Researcher: The target is a DUF4304 domain-containing protein from Micromonospora: MTAQDAYHSVLRDVVAPALREMGFKGSGKLYRLDDEKCWVRLGFQSSVSNSAARVKFTVNLLVADKDAWTGSRDEKHYLPEVPSPNISYGQPFWWERIGALMPSGRDHWWTITDPLVASNVALEVVAAVRKFALPALIAQRDATSGS

The starting design is an 84-residue minibinder: EELDESVIRFSPGFRQDEDGNIYIVLHVKLPSGRYVVIFLRIDEGNDELKPEAFAYPFNPETGEIDDDVDVPVDVEVVLELLRR

Computed backbone of the complex, before any changes:
Amino acid sequence: MTAQDAYHSVLRDVVAPALREMGFKGSGKLYRLDDEKCWVRLGFQSSVSNSAARVKFTVNLLVADKDAWTGSRDEKHYLPEVPSPNISYGQPFWWERIGALMPSGRDHWWTITDPLVASNVALEVVAAVRKFALPALIAQRDATSGS
Amino acid sequence: EELDESVIRFSPGFRQDEDGNIYIVLHVKLPSGRYVVIFLRIDEGNDELKPEAFAYPFNPETGEIDDDVDVPVDVEVVLELLRR
């Protein structure tokens, strides 16, 4: 089993079910919280250096007012219909990487080399999302919607 | 499939890798009708670093980037098209 296979397996079997239990919808590397006013998204970004022997990845977060996004698309016809959480689109859209929300405040990436490591990493990711990413998405969604 | 200046537009946006390198983003509709996202690094003020680019399939209706699938891209072709 390659490191990439191990990564995809734990995303499917451990991470996705846990995120759905937290209220996310989605699968694989793209998750969302449905909202009438905002795109509220969480994505997994792979390192471009990944190989069969080693995978690195991180988690990115996005909150974007849908009307503001549509307005930006009207001005700049090259923007997609729905924003990717794995791209920072700049003001006025909120984007943050999970490491900035964690106690260290530094960029944080996980490394997977084999299935045992993958299982441990999956638990760490779920904990980080539950403790840091989910509260931040909710707070930012509420701040953006003016609730 | 060949890149064409009419389908390449800079997007406002960036992406950072694990080493802190910053890539600017291009959302591109290829002549075939397929959508890709191109990430391009240009180190301003550092002439010794070679520019680099990579690309993944992209679904503009969902926002999904398929970073398991590399789309071949020539950085020099991308740079030439953007200079026009």

Where does it sit?

Modeller: All structures and binding effects here are computed, not measured. The binder's first strand runs past target Gln45 and Ser88, and hydrophobic side chains cover target Val48, Pro80 and Ile87. Binder Glu18 reaches target Ser47, while binder Asp67 and Asp68 pair with target Lys29.

Researcher: Would R15L+T62S+D67T make the binder better?

Modeller: Probably not; it looks far worse. Binder Asp67 makes a salt bridge to target Lys29 and hydrogen-bonds to target Ser46, whereas the shorter-reaching, neutral threonine only grazes them. That is the likeliest cost, since the other replacements keep their contacts.

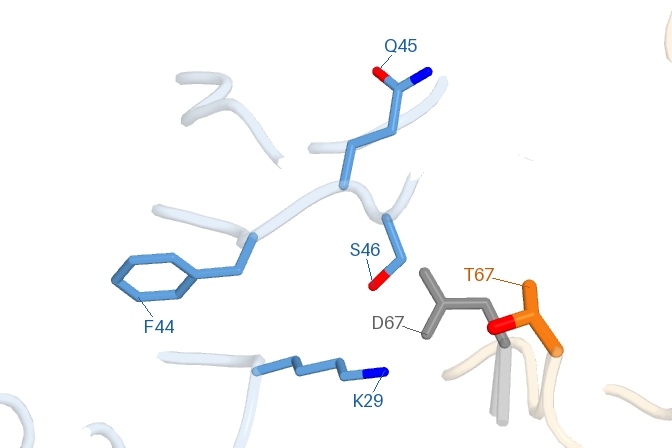
D67T near target Lys29 and Ser46, with the old side chain gray, the new one orange and target residues blue. Only one of the repeated predictions is pictured each time, with dashes for its possible hydrogen bonds; the text goes by what most predictions agree on, which may be fewer bonds.

Researcher: Estimate whether G13A+R15M+T62S improves, impairs or maintains binding.

Modeller: It likely maintains it. Binder Ala13 adds a methyl against target Tyr89, and Met15 rests on target Gln45 as arginine does. Binder residue 62 bonds to target Arg41 through its backbone, which serine preserves. Some packing on target Lys76 and Tyr78 goes, and I keep the starting design.

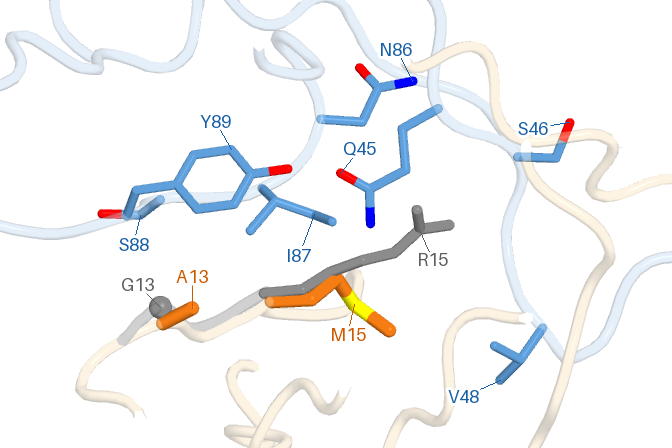
R15M and G13A near target Gln45 and Tyr89.

Researcher: Is S11W+P12V+G63E an upgrade or a downgrade?

Modeller: A large predicted downgrade. Binder Glu63 lies against target Pro80 and lacks glycine's backbone bond to target Ser84, so a side chain may fit poorly here. Binder Val12 shifts from target Lys76 to Tyr78 and Leu79, and bulky Trp11 finds little to hold.

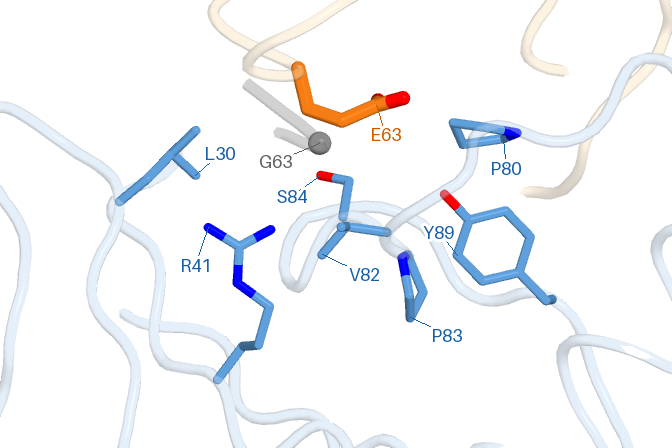
G63E near target Pro80 and Ser84.

Researcher: Predict the effect of F10Q+E18P+F54W+F58S on complex formation.

Modeller: It is predicted to be strongly disfavoured. Proline at binder position 18 cannot make glutamate's hydrogen bond to target Ser47, and binder Ser58 gives up the ring covering target Pro80. These losses may outweigh binder Gln10 reaching target Lys76. Binder Trp54 stays on target Val48.

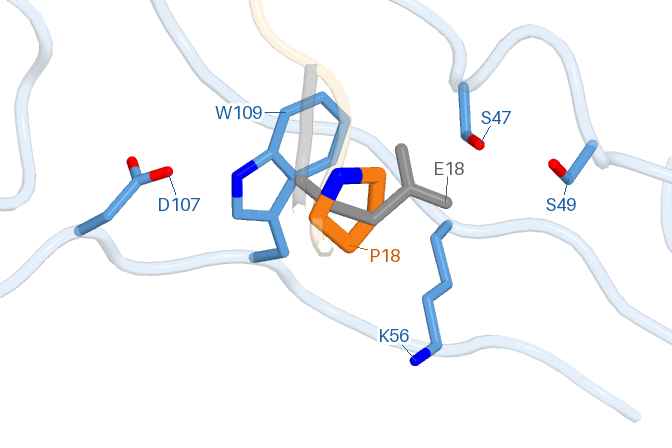
E18P near target Ser47, Lys56 and Trp109.

Researcher: Would F10K+P12A+F14I+E61A help?

Modeller: Probably, yes, and it becomes the best design so far. Binder Ala12 settles against target Tyr78 and Tyr89, where proline meets target Lys76. Binder Ile14 retains the backbone bond to target Ser88, and its branched side chain suits a strand. Binder Lys10 and Ala61 make only glancing contact. No single replacement can take the credit.

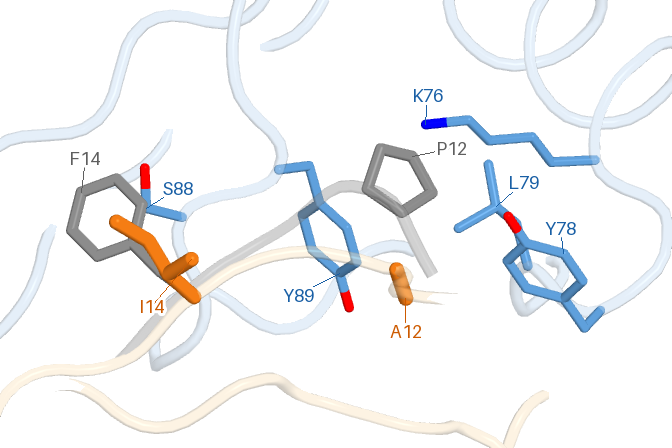
P12A and F14I near target Tyr78, Ser88 and Tyr89.

Researcher: Building on that, how does R9V+E18D+V25A affect binding?

Modeller: It likely improves it, so this is now the best design so far. Binder Asp18 keeps glutamate's contacts with target Ser47 and Trp109 and adds a salt bridge to target Lys56. The shorter acid plausibly places its charge better, though it is not tested alone. Binder Ala25 still touches target Ile87, while Val9 loses a backbone bond to target Tyr78.

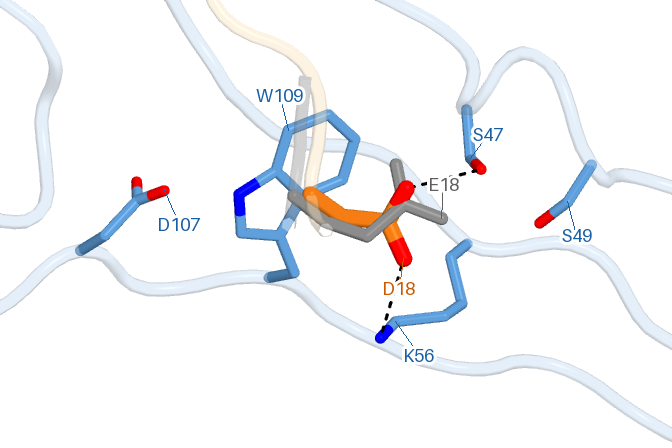
E18D near target Ser47, Lys56 and Trp109.

Researcher: Is G13S+I14L+D18F+I65Q an upgrade on that design?

Modeller: A steep predicted downgrade, with no reliable binding arrangement from which to read new contacts. Phenylalanine at binder position 18 cannot pair with target Lys56, and Gln65 makes polar a side chain that covers target Ile87. Either could matter.

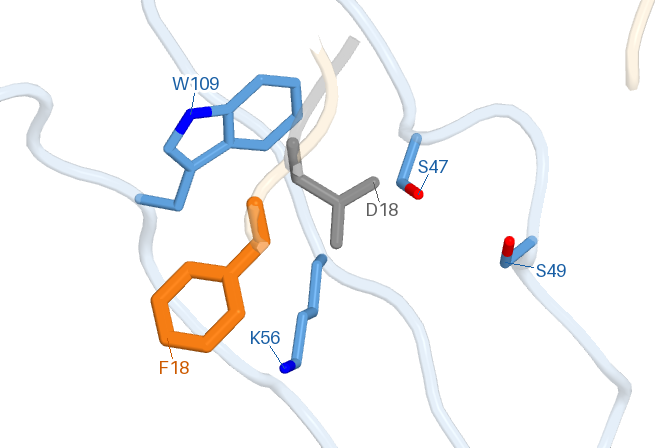
D18F near target Ser47, Lys56 and Trp109.

Researcher: What does I8E+Q16I+D70N do to complex formation?

Modeller: It is predicted to leave it about the same, so I don't adopt it. Binder residue 16 bonds to target Gln45 and Arg97 through its backbone, which isoleucine also supplies. Binder Glu8 gains a hydrogen bond to target His77 without evident benefit, and Asn70 makes no lasting contact.

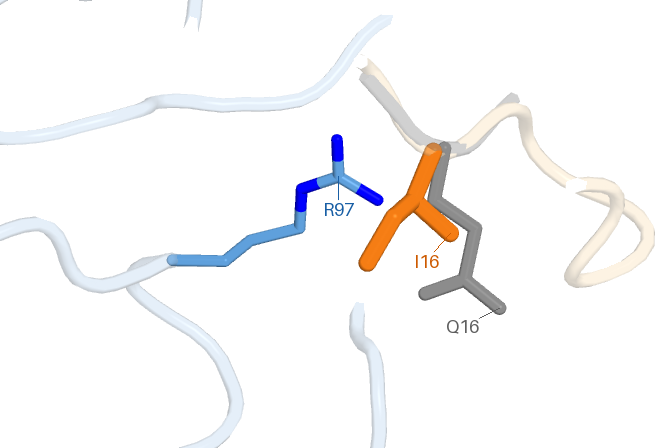
Q16I near target Arg97.

Researcher: Would G13Q+D17H+H27M+D67Q make it better?

Modeller: Probably not; it looks much worse. Binder Gln67 still bonds to the backbone of target Ser46 but has no charge for target Lys29. Binder Met27 loses histidine's hydrogen bond to target Tyr89. The first strand, carrying Gln13 and His17, also loses backbone bonds to target Gln45 and Ser88, so the damage appears widespread.

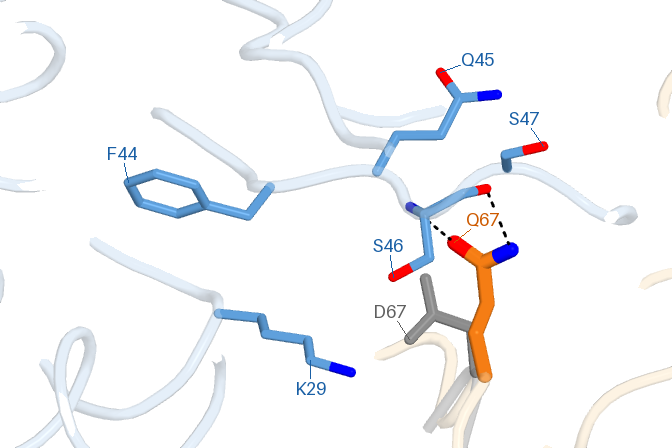
D67Q near target Lys29 and Ser46.

Researcher: Estimate the effect of Q16T+D18I+F39V+E64V.

Modeller: It likely impairs binding severely, and the binder's placement becomes uncertain. Binder Ile18 removes the charge facing target Lys56, and Val39 removes the ring resting on target Ile87. Both are plausible causes, though Thr16 and Val64 also alter interface positions.

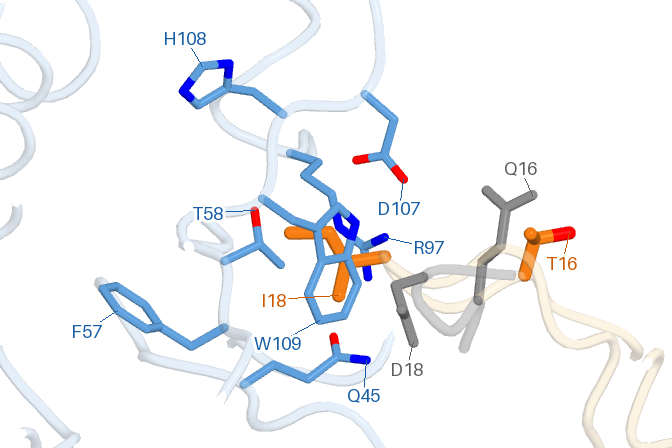
D18I and Q16T, laid onto the earlier design's pose, near target Gln45, Arg97 and Trp109.

Researcher: Upgrade or downgrade for R15H+T62Q+G63V+D67V?

Modeller: A large predicted downgrade, without a trustworthy complex. Valine at binder position 67 can offer neither aspartate's salt bridge to target Lys29 nor its hydrogen bonds to target Ser46. Binder Val63 might also crowd the target loop around Ser84, which glycine just skims.

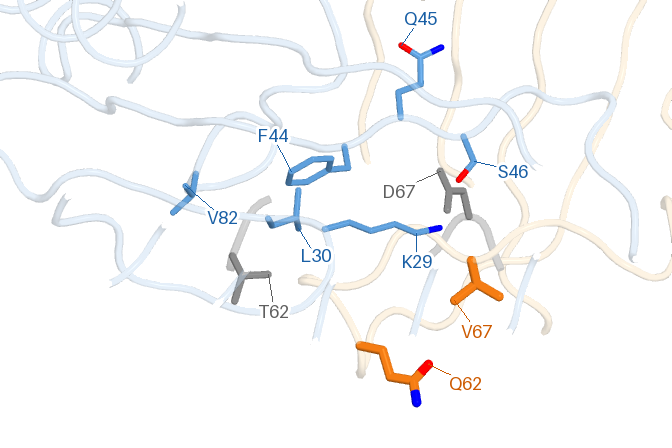
D67V and T62Q near target Lys29, Ser46 and Val82.

Researcher: Predict how S11L+D18K+F58H+D67H affects complex formation.

Modeller: It is predicted to be heavily disfavoured, with no dependable docking position. Binder Lys18 would put a positive charge beside target Lys56, and His67 removes an acid from target Lys29. Binder His58 also offers target Pro80 a more polar ring. Their separate costs are unknown.

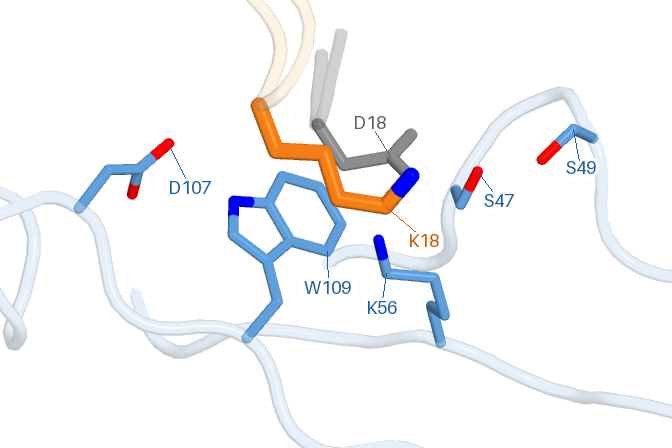
D18K, laid onto the earlier design's pose, near target Ser47 and Lys56.

Researcher: Would G13M+I14V+R15E+E64T be an improvement?

Modeller: Probably not; it looks far worse, and the modelled complex is unreliable. Three replacements fall in the binder strand that bonds to target Ser88. Methionine may be too large for glycine's place near target Tyr89, and binder Glu15 reverses a charge beside target Gln45, but the contacts don't settle the cause.

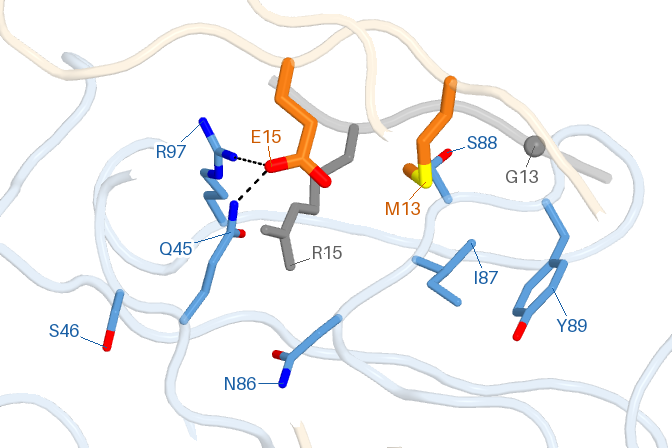
R15E and G13M near target Gln45, Ser88 and Tyr89.

Researcher: Does S11P+R15M+I38A improve, impair or maintain binding?

Modeller: It likely maintains it, and the best design so far stands. Binder Pro11 keeps the backbone bond to target Tyr78, and Met15 again lies on target Gln45, suggesting arginine's charge is dispensable. Binder position 38 has no persistent target contact with either side chain.

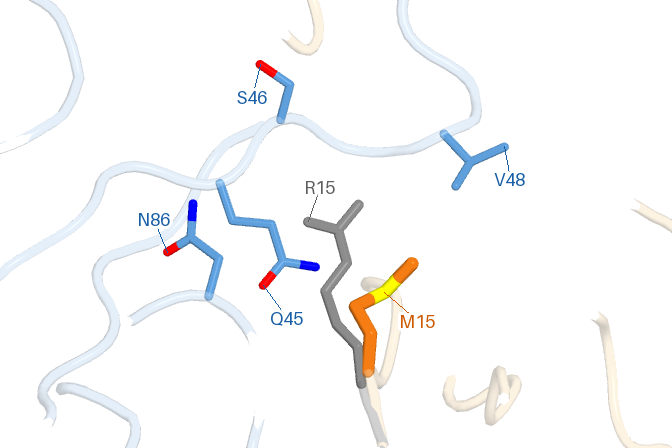
R15M near target Gln45.

Researcher: Is R15M+H27A+Y56H an upgrade or a downgrade?

Modeller: A predicted downgrade. Binder His27 rests on target Pro80 and hydrogen-bonds to target Tyr89, and alanine does neither. Binder Ala12 loses that tyrosine too. With Met15 tolerated before, I suspect Ala27, although binder His56 also gives up a light touch on target Val48.

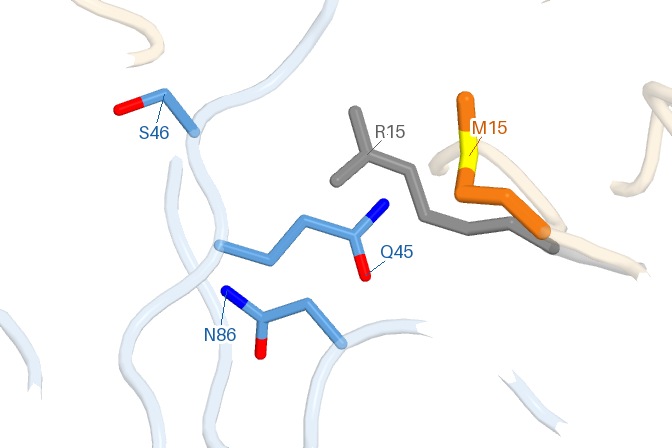
R15M near target Gln45 and Ser46.

Researcher: And complex formation with H27A+F54V+T62V?

Modeller: It is predicted to be disfavoured. Binder Ala27 touches target Tyr78 but again loses target Pro80 and Tyr89. Binder Val54 scarcely reaches target Val48, which phenylalanine covers, while Val62 retains the backbone bond to target Arg41. Lost ring contacts seem the likeliest explanation.

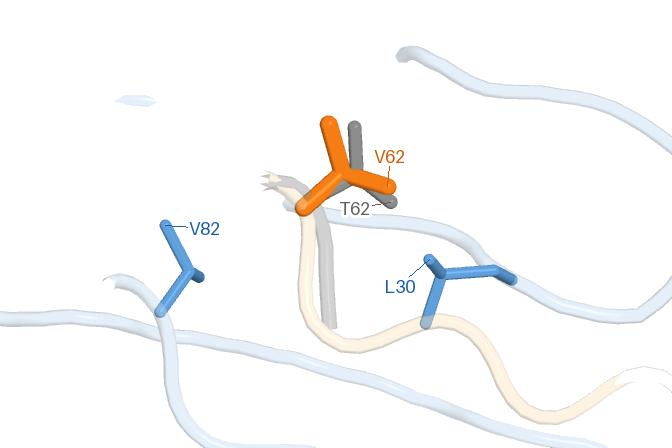
T62V near target Leu30 and Val82.

Researcher: Which design is best overall?

Modeller: The one carrying R9V+F10K+P12A+F14I+E18D+V25A+E61A, predicted to bind better than the start through a confidently modelled interface: EELDESVIVKSAGIRQDDDGNIYIALHVKLPSGRYVVIFLRIDEGNDELKPEAFAYPFNPATGEIDDDVDVPVDVEVVLELLRR

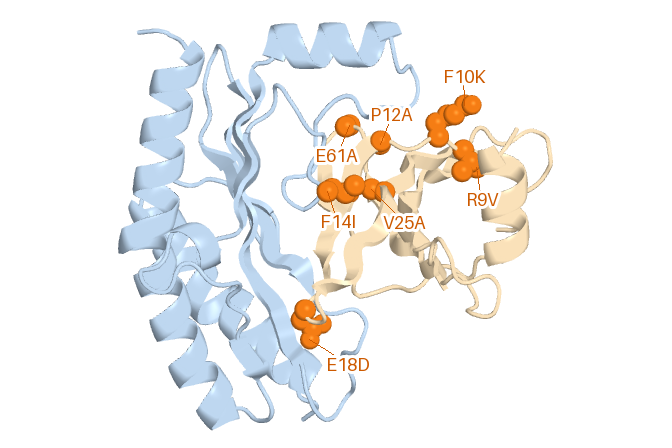
The final complex, with the target pale blue, the binder pale orange and side chains that differ from the start as orange spheres.

Researcher: What does this target want from a binder?

Modeller: The predictions favour acids facing its lysines: binder Asp18 at target Lys56 and Ser47, and binder Asp67, beside Asp68, at target Lys29 and Ser46. They favour His27 against target Pro80 and Tyr89, and hydrophobic cover from binder Phe54 on target Val48, Phe58 on target Pro80, and Phe39 and Ile65 on target Ile87. Binder positions 11, 14, 16 and 62 bond through the backbone and accept some side-chain variation.

They argue against removing the acid at binder position 18 or 67, trimming those rings, or putting bulk at binder Gly13 or Gly63. Every mutant combines several replacements, so each preference remains an inference.